# Fitting a minibinder to a DinB superfamily protein

This site on a bacterial DinB superfamily protein poses two chemical problems at once. Its helices present an oily surface of leucine, alanine and aromatic rings, while the neighboring loops offer charges and exposed backbone. A binder has to cover the first without stranding the polar groups of the second.

The target sequence: MQRRLVLKSLIAGGAVFSAAGITWFSISPENQPLTIKQTINTLNTLQMILVTQSESNSEYISSAGQWKLGQIFEHCAQSVEYSMTGYPEHKSALFKNTLGHIAFSAFSAKGKMTHSLHETIPGAPQLSLNQDVSYYLSALSRLRKSLTDFESYAGTLMPHFAYGALTKAEYELAHVMHINNHLSEIITRT

The starting minibinder, 64 residues long: ARMTPAEKERIRRRHHREARNPFDSVAVAMQVAFAMGGGPDQAEADEDLVPLFFELLAEQLRNQ

Folding the sequences together gives this model.
């Protein structure tokens, strides 16, 4: 009985995946070049704005969402670091091999992730609530370092906690889309 | 822990409210999945979530 229900789910999932795949490939990409180098350039601009804000009484950069800037940068840094060191907790194999695989395929075809902006990585250390600009700069530097480390990384990449095993090129795309999704919460007045 | 019928119904209502196409269905599914967390304590809930979202995604594909 369980094997038949699982088989029906896999067959239905296969049909849904195939139809969804056709839909994905019919959608025009929405984003500019999706590279770590472009992401680092964006982070360098944010760093300059943060330094300018720290040297004046004007707020040139803030977060529109639930997370403060340091939390955004720390969360993104954790994600990139874990692709090289291993995520602390994982979704089930069933999830990663079905919904996780489909979701990554969909996001990759679109060039955009559109999931929640305030969920922590399972099992990761709590994000700091520190709002000092020095902490924001430190967290941003950590994120930038994680990306340069990833660019030069020649070791074994660890499975993503939701998407499963990804190649280096797929992981680059995942990191960039993930960071871009979170950067959408950041407001600048330049 | 397994998903309750009430939790499943809340997810169905959210999906009907927010998803306008199959891409949206996947995005909603991932938002729900990330809110549930990970690790062995969530394995049963993950196993309930997967068929629920394939049901909802199939519904979206029929309506296109």
């Amino acid at each position: 009985m369980q094997r038949r229900l699982v088989l029906k789910s896999l067959i239905a999932g296969g049909a849904v995946f195939s139809a969804a795949g056709i839909t994905w490939f019919s959608i025009s990409p929405e984003n500019q070049p999706l590279t770590i180098k472009q992401t680092i350039n964006t982070l360098n601009t944010l760093q300059m704005i943060l330094v300018t804000q720290s040297e004046s009484n004007s707020e040139y950069i803030s977060s529109a969402g639930q997370w403060k800037l340091g939390q955004i940068f720390e969360h993104c840094a954790q994600s990139v670091e874990y692709s090289m060191t291993g995520y602390p907790e994982h979704k089930s194999a069933l999830f990663k091999n079905t919904l996780g695989h489909i979701a990554f395929s969909a996001f990759s075809a679109k060039g955009k992730m559109t999931h929640s902006l305030h969920e922590t990585i399972p099992g990761a250390p709590q994000l700091s609530l520190n709002q000092d600009v020095s902490y924001y700069l430190s967290a941003l530097s950590r994120l930038r370092k994680s990306l340069t480390d990833f660019e030069s990384y020649a070791g074994t990449l660890m499975p993503h906690f939701a998407y499963g095993a990804l190649t280096k090129a797929e992981y680059e795309l995942a990191h960039v889309m993930h960071i871009n999704n979170h950067l959408s919460e950041i407001i600048t007045r330049t | 822990a397994r998903m309750t019928p009430a939790e499943k119904e809340r997810i169905r209502r959210r999906h009907h409210r927010e998803a306008r196409n199959p891409f949206d269905s996947v995005a909603v599914a991932m938002q729900v999945a990330f809110a549930m967390g990970g690790g062995p304590d969530q394995a049963e809930a993950d196993e309930d979530l997967v068929p629920l979202f394939f049901e909802l995604l199939a519904e979206q594909l029929r309506n296109q």

Every structure and binding effect here is computed by a predictive model, not measured. The binder meets the target mainly through its second and third helices and the loop between them. Each mutant is made from the parent sequence, meaning the best design so far, and its mutations carry forward only if it improves on that parent.

## Leucine in place of Asp46, serine in place of Glu47

In the binder's third helix, Asp46 forms a salt bridge with target Lys91, hydrogen-bonds to the backbone of target Ser92 and rests against target Phe95. Glu47 touches target Leu94. Per the model, the two mutations probably impair recognition of the target severely.

Leu46 keeps only the contact with target Phe95, and Ser47 scarcely reaches the target. Losing the salt bridge and hydrogen bond is a likely cause, though either mutation could contribute.

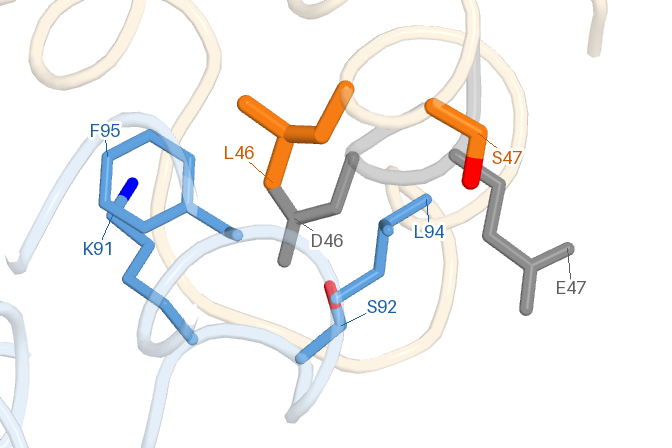
Leucine in place of Asp46 and serine in place of Glu47, with old side chains gray, new ones orange, and target Lys91, Ser92, Leu94 and Phe95 blue. Here and below, any dashes link polar atoms that lie close in one sampled model; the text follows the consensus of the predictions, so the two can differ.

## Leucine in place of Met30, aspartate in place of Leu49

Met30 extends from the binder's second helix among target Phe95, Leu99, Ala103, Phe107 and Tyr163. Leu49, in the third helix, just brushes target Phe95. Next to the parent sequence, this mutant is predicted to bind far worse.

The model cannot place it reliably, so there are no new contacts to read. Branched leucine may fit less well than flexible methionine, or aspartate may put charge too near an oily surface.

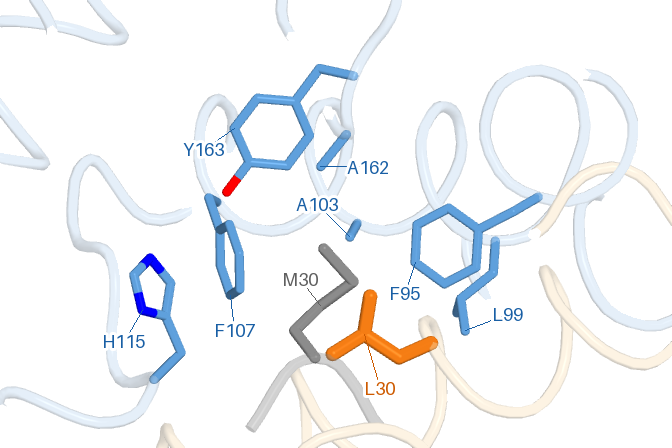
Leucine in place of Met30, overlaid on the parent's pose near target Phe95, Phe107 and Tyr163.

## Aspartate in place of Gln31, tyrosine in place of Val50

The binder's Gln31, in the second helix, hydrogen-bonds to the backbone of target Thr114 and touches target His115 and Ser116. Val50, in the third, sits against target Leu94, Phe95 and Thr98. The mutations render the binder much less potent in the prediction.

Asp31 bonds to the backbone of target Ser116 instead, while Tyr50 only grazes target Val6 and Thr98. The ring may be too large for valine's niche.

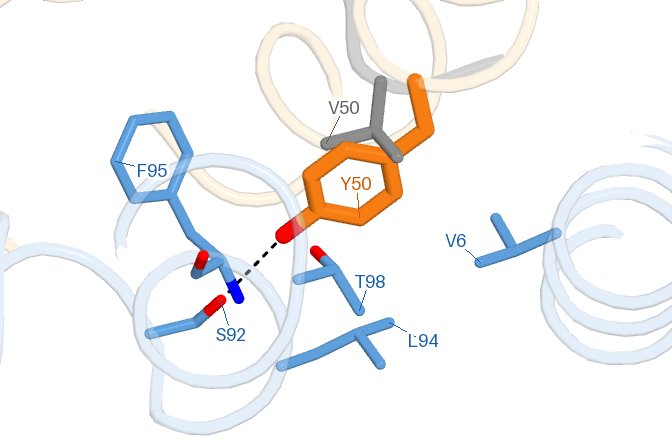
Tyrosine in place of Val50, with target Val6, Leu94, Phe95 and Thr98.

## Phenylalanine in place of Met30, glutamine in place of Phe54

Met30 occupies the hollow around target Phe95 and Phe107, and Phe54, in the binder's third helix, covers target Gly13, Val16, Thr98 and Ile102. This mutant is one to drop, as it is predicted to bind worse.

Phe30 reaches target Ala162 but lets go of target Phe95 and Leu99, and Gln54 makes only glancing contact. Both mutations give up hydrophobic packing, which plausibly explains the decline.

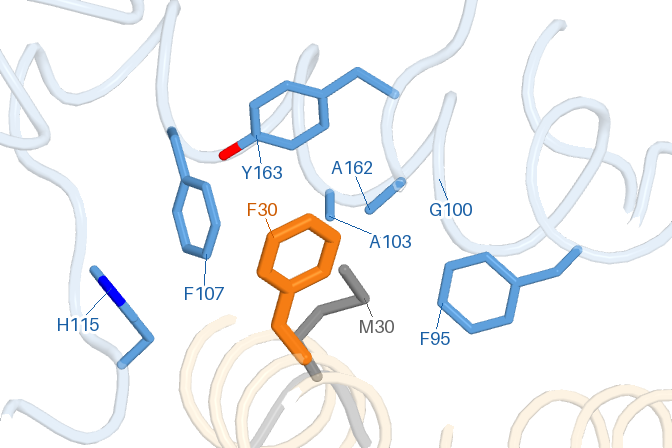
Phenylalanine in place of Met30, with target Phe95, Phe107, Ala162 and Tyr163.

## Tryptophan in place of both Ala27 and Met30

Ala27 lies a turn from Met30 and its hydrophobic hollow, lightly touching target Thr114 and His115. With both tryptophans in place, the modelled binder appears to underperform the parent sequence.

Trp27 leans on target Thr114, and Trp30 trades target Leu99 for target His115 and Ala162. Hydrogen bonds disappear between binder Gln31 and target Thr114, and between binder Gly39 and target His90. The added bulk may push these partners apart.

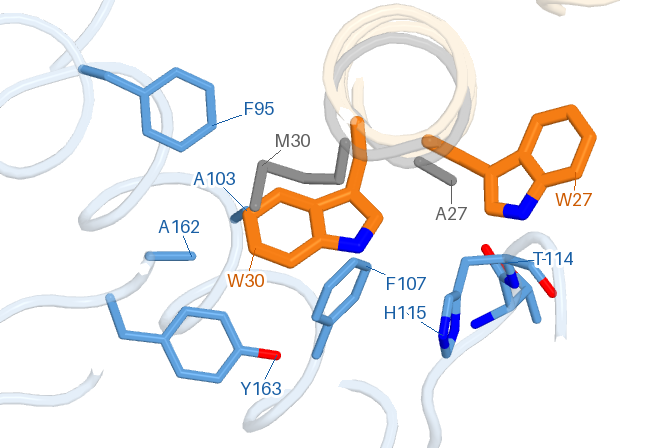
Tryptophan in place of Ala27 and Met30, with target Phe95, Phe107, Thr114 and His115.

## Tyrosine in place of Phe34, alanine in place of Val50

Phe34, late in the binder's second helix, nestles among target His115, Glu119, Phe161 and Ala162. Val50 meets target Leu94, Phe95 and Thr98. The prediction marks this mutant as strongly affinity-lowering.

Tyr34 retains only target Glu119 and Phe161, and Ala50 hardly reaches the surface. The hydroxyl may displace the ring, while alanine is probably too small to fill valine's space.

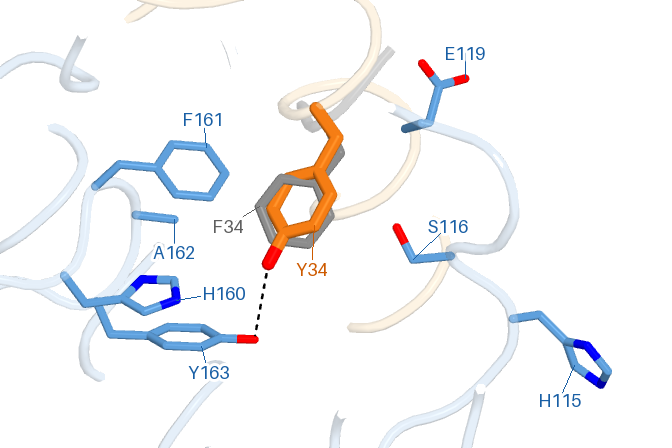
Tyrosine in place of Phe34, with target His115, Glu119, Phe161 and Ala162.

## Serine in place of Ala27, tyrosine in place of Leu61

Ala27 skims target Thr114 and His115, and Leu61, near the end of the binder's third helix, touches target Val16. Per the model, these mutations probably leave recognition intact, and the parent sequence stays.

Ser27 gains a hydrogen bond to target Thr114, while Tyr61 finds no lasting partner. The effects may cancel, or both positions may matter little.

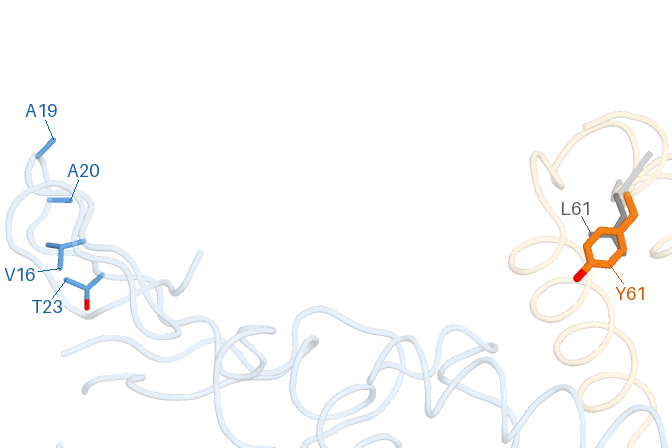
Tyrosine in place of Leu61, with target Val16, Ala19, Ala20 and Thr23.

## Valine in place of both Pro22 and Leu61

Pro22, at the start of the binder's second helix, lies against target Trp24, and Leu61 against target Val16. Compared with the parent sequence, the mutant is expected to bind far worse.

No dependable bound arrangement emerges, so contacts cannot explain this. Position 61 has already accepted tyrosine, which casts suspicion on losing proline, whose rigid ring may set the start of the helix.

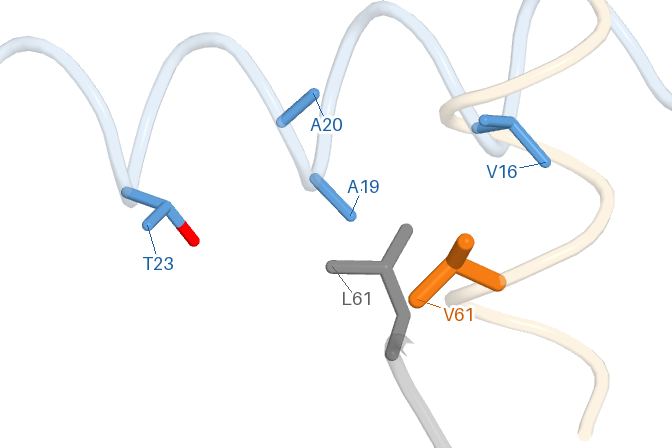
Valine in place of Leu61, overlaid on the parent's pose near target Val16, Ala19 and Ala20.

## Tyrosine in place of Ala29, alanine in place of Gln31

In the binder's second helix, Ala29 touches target Leu99, while Gln31 engages the target loop from Thr114 to Ser116. The mutations render the binder less potent at binding, as computed.

Tyr29 gains no new partner for all its size. Ala31 touches only target Ser116, and binder Ala33 loses its backbone hydrogen bond to target Lys91. Crowding by tyrosine or a looser hold on the loops could be responsible.

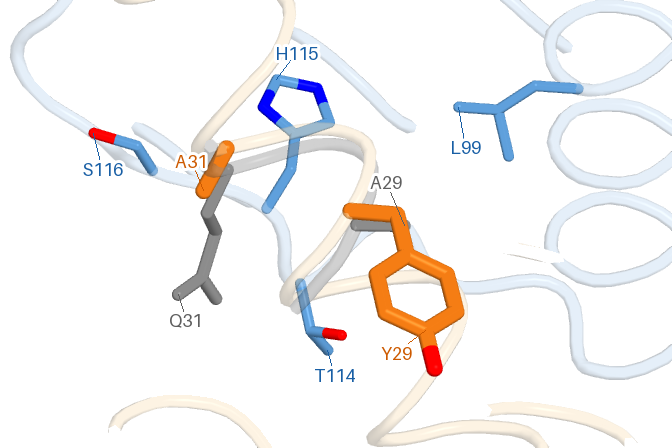
Tyrosine in place of Ala29 and alanine in place of Gln31, with target Leu99, Thr114, His115 and Ser116.

## Isoleucine in place of Val26, glutamate in place of Gln31

Val26, in the binder's second helix, contacts target Trp24 and Ala103, and Gln31 bonds to the backbone of target Thr114. The predicted verdict is no gain, no loss, so neither mutation is kept.

Ile26 adds target Ile102, Ala106 and Phe107. Glu31 stays against target His115 and Ser116 but lacks the hydrogen bond. Extra packing may offset that loss.

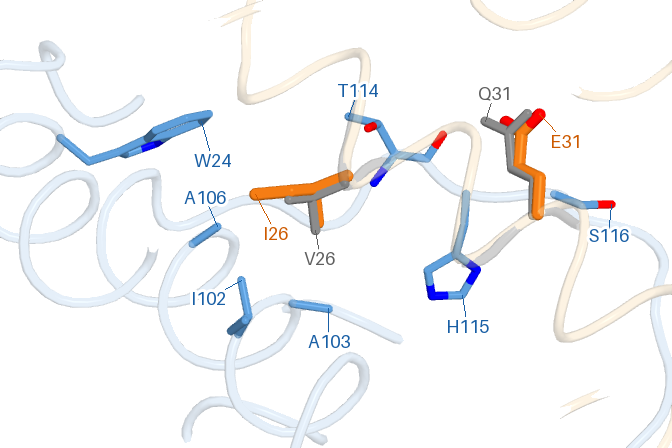
Isoleucine in place of Val26 and glutamate in place of Gln31, with target Trp24, Ile102, Thr114 and His115.

## Alanine in place of Gly38, isoleucine in place of Val50

Gly38, in the binder's connecting loop, hovers near target Glu89, His90, Lys91 and Pro122. Val50 rests on target Leu94, Phe95 and Thr98. With these mutations in place, the binder is predicted to outbind its parent and becomes the new parent sequence.

Ala38 settles against target Glu89, His90 and Pro122, while Ile50 keeps only target Leu94. Alanine's methyl group may fill a small gap, but its effect cannot be separated from isoleucine's.

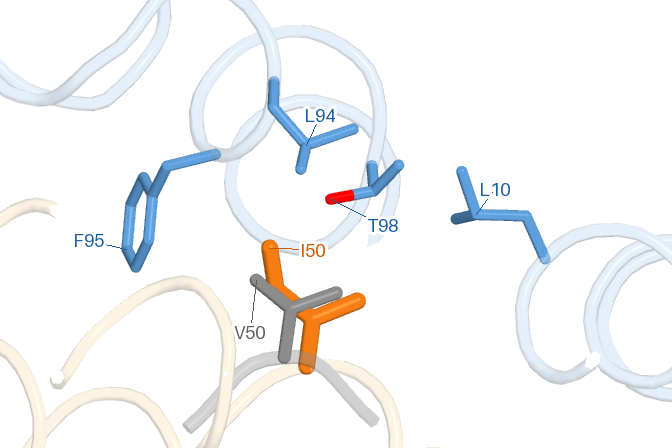
Isoleucine in place of Val50, with target Leu94, Phe95 and Thr98.

## Leucine in place of Ala35, methionine in place of Phe53

In the new parent, Ala35 of the second helix grazes target Glu119, and Phe53 of the third covers target Leu99 and Ile102. The model classes this mutant as affinity-lowering.

Leu35 presses on target Glu119, and Met53 loses target Ile102. A greasy group beside a carboxylate probably offers little in return for the ring's broad face.

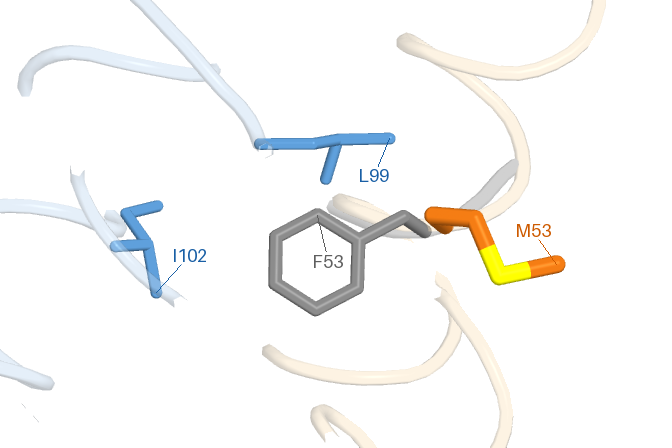
Methionine in place of Phe53, with target Leu99 and Ile102.

## Glutamine in place of Phe34, arginine in place of Gly37

Phe34 contacts target His115, Glu119, Phe161 and Ala162, and the backbone of Gly37, in the binder's loop, bonds to target Lys91. According to the model, the mutations probably impair recognition.

Gln34 hydrogen-bonds to target Ser116 but leaves target Phe161 and Ala162. The bond to target Lys91 passes to binder Met36, while binder Ala38 and Gly39 both lose their hold on target His90. The new polar contacts seem not to repay the lost ring and disturbed loop.

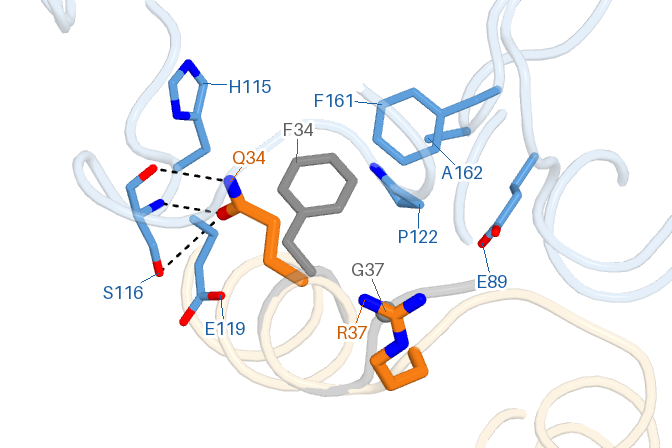
Glutamine in place of Phe34 and arginine in place of Gly37, with target Glu89, Ser116, Phe161 and Ala162.

## Isoleucine in place of Asp46, tyrosine in place of Gln64

Asp46 pairs with target Lys91 and touches target Phe95, whereas Gln64, the binder's last residue, has no regular partner. Next to the parent sequence, this mutant has far worse predicted binding.

Its position on the target is uncertain. As with leucine at position 46, removing the charge that faces the lysine is a plausible cause.

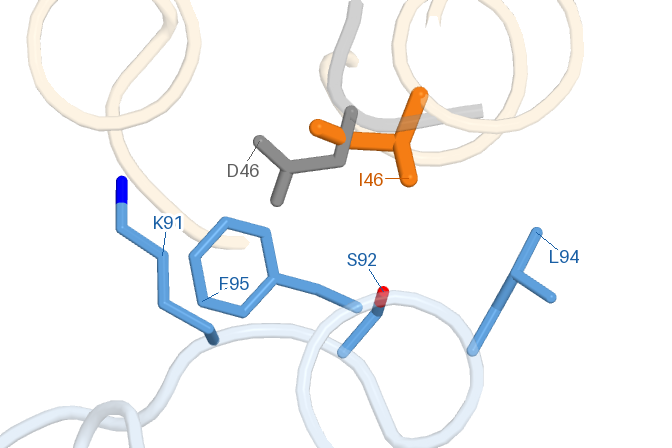
Isoleucine in place of Asp46, with target Lys91, Ser92, Leu94 and Phe95.

## Leucine in place of Pro22, methionine in place of Leu61

The binder's Pro22 meets target Trp24, and in this parent Leu61 lies on target Ala19 and Ala20. The mutations are predicted to make the binder far less potent.

The model settles on no convincing complex. Both mutants lacking Pro22 fare this way, which suggests a structural role for proline, although both also change Leu61.

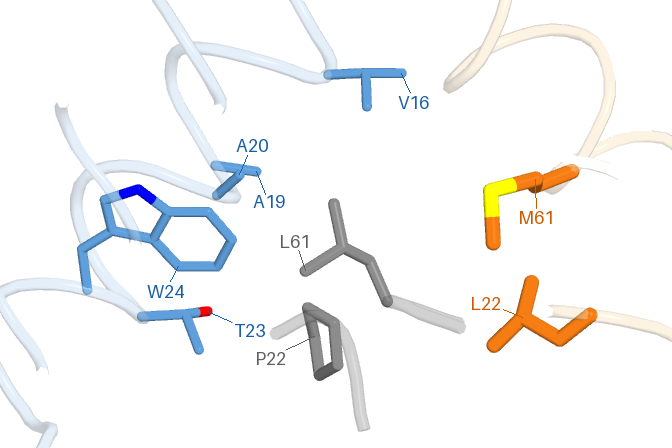
Leucine in place of Pro22 and methionine in place of Leu61, overlaid on the parent's pose near target Ala19, Ala20 and Trp24.

## Threonine in place of Arg2, asparagine in place of Phe53

Arg2, in the binder's opening loop, touches target Gln2, and Phe53 spans target Leu99 and Ile102. This is a mutant to drop, with much worse computed binding.

Its contacts are too uncertain to interpret. Small, polar asparagine is probably a poor cover for two aliphatic side chains, consistent with the milder decline of the mutant carrying methionine here.

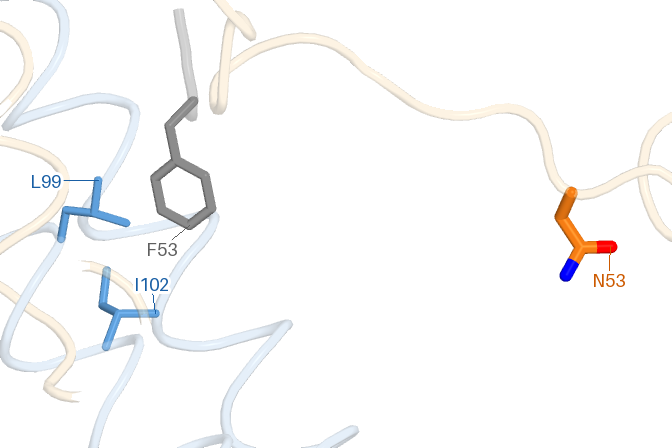
Asparagine in place of Phe53, overlaid on the parent's pose near target Leu99 and Ile102.

## Glutamate in place of Asp46, isoleucine in place of Pro51

Asp46 makes the salt bridge to target Lys91 beside target Phe95, and Pro51, within the binder's third helix, touches target Ser9. With both mutations in place, the modelled binder appears to outbind the parent sequence, and both are kept.

Glu46 preserves those contacts and adds hydrogen bonds to the backbone and side chain of target Ser92. Ile51 merely brushes target Val6. The longer acid may reach the loop more comfortably, and removing an internal proline may steady the helix. Either could account for the gain.

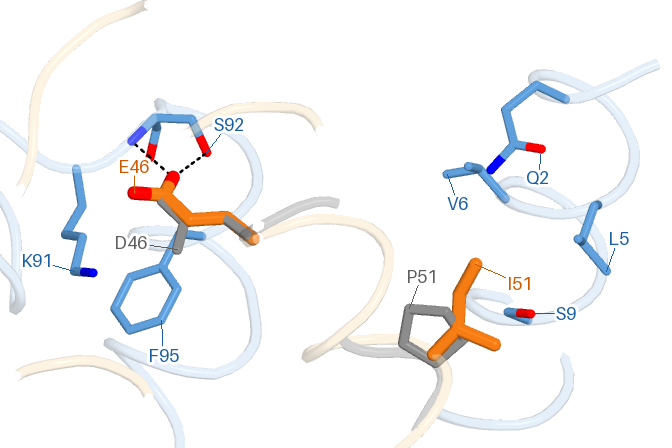
Glutamate in place of Asp46 and isoleucine in place of Pro51, with target Val6, Ser9, Lys91, Ser92 and Phe95.

## What this target wants from a binder

The best design carries Ala38, Glu46, Ile50 and Ile51. It is predicted to bind far better than the starting design, and the model is confident in its interface.

Its sequence: ARMTPAEKERIRRRHHREARNPFDSVAVAMQVAFAMGAGPDQAEAEEDLIILFFELLAEQLRNQ

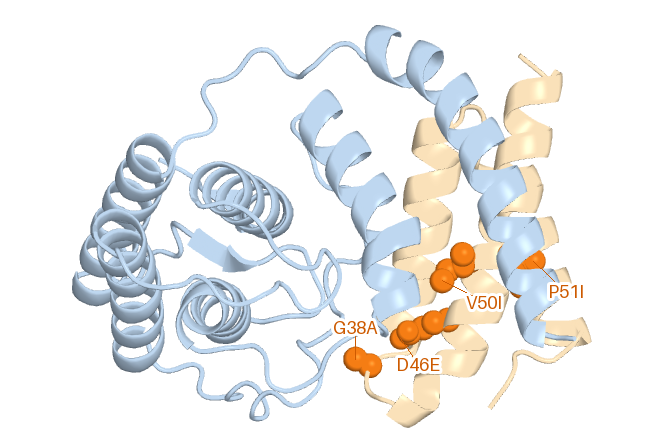
The final complex, with the target pale blue, the binder pale orange and the side chains that differ from the start as orange spheres.

Because the mutations come in pairs, lessons about single positions are inferences. The predictions favor a closely fitted hydrophobic face on the binder: flexible Met30 among target Phe95, Phe107 and Tyr163, Phe34 against target Phe161 and Ala162, and the rings of Phe53 and Phe54 by target Ile102. Binder position 50 seems to suit a medium, branched side chain such as valine or isoleucine.

At the polar edge, they favor an acid at binder position 46 facing target Lys91 and Ser92, with glutamate in the best design. They also favor small residues in the binder's loop, where Ala38 supplies packing and Gly37 and Gly39 supply backbone hydrogen bonds.

The predictions argue against replacing the binder's Pro22, putting a hydrophobic residue at position 46, forcing aromatic rings into positions 30 or 50, or exchanging the phenylalanines at 34, 53 and 54 for polar side chains.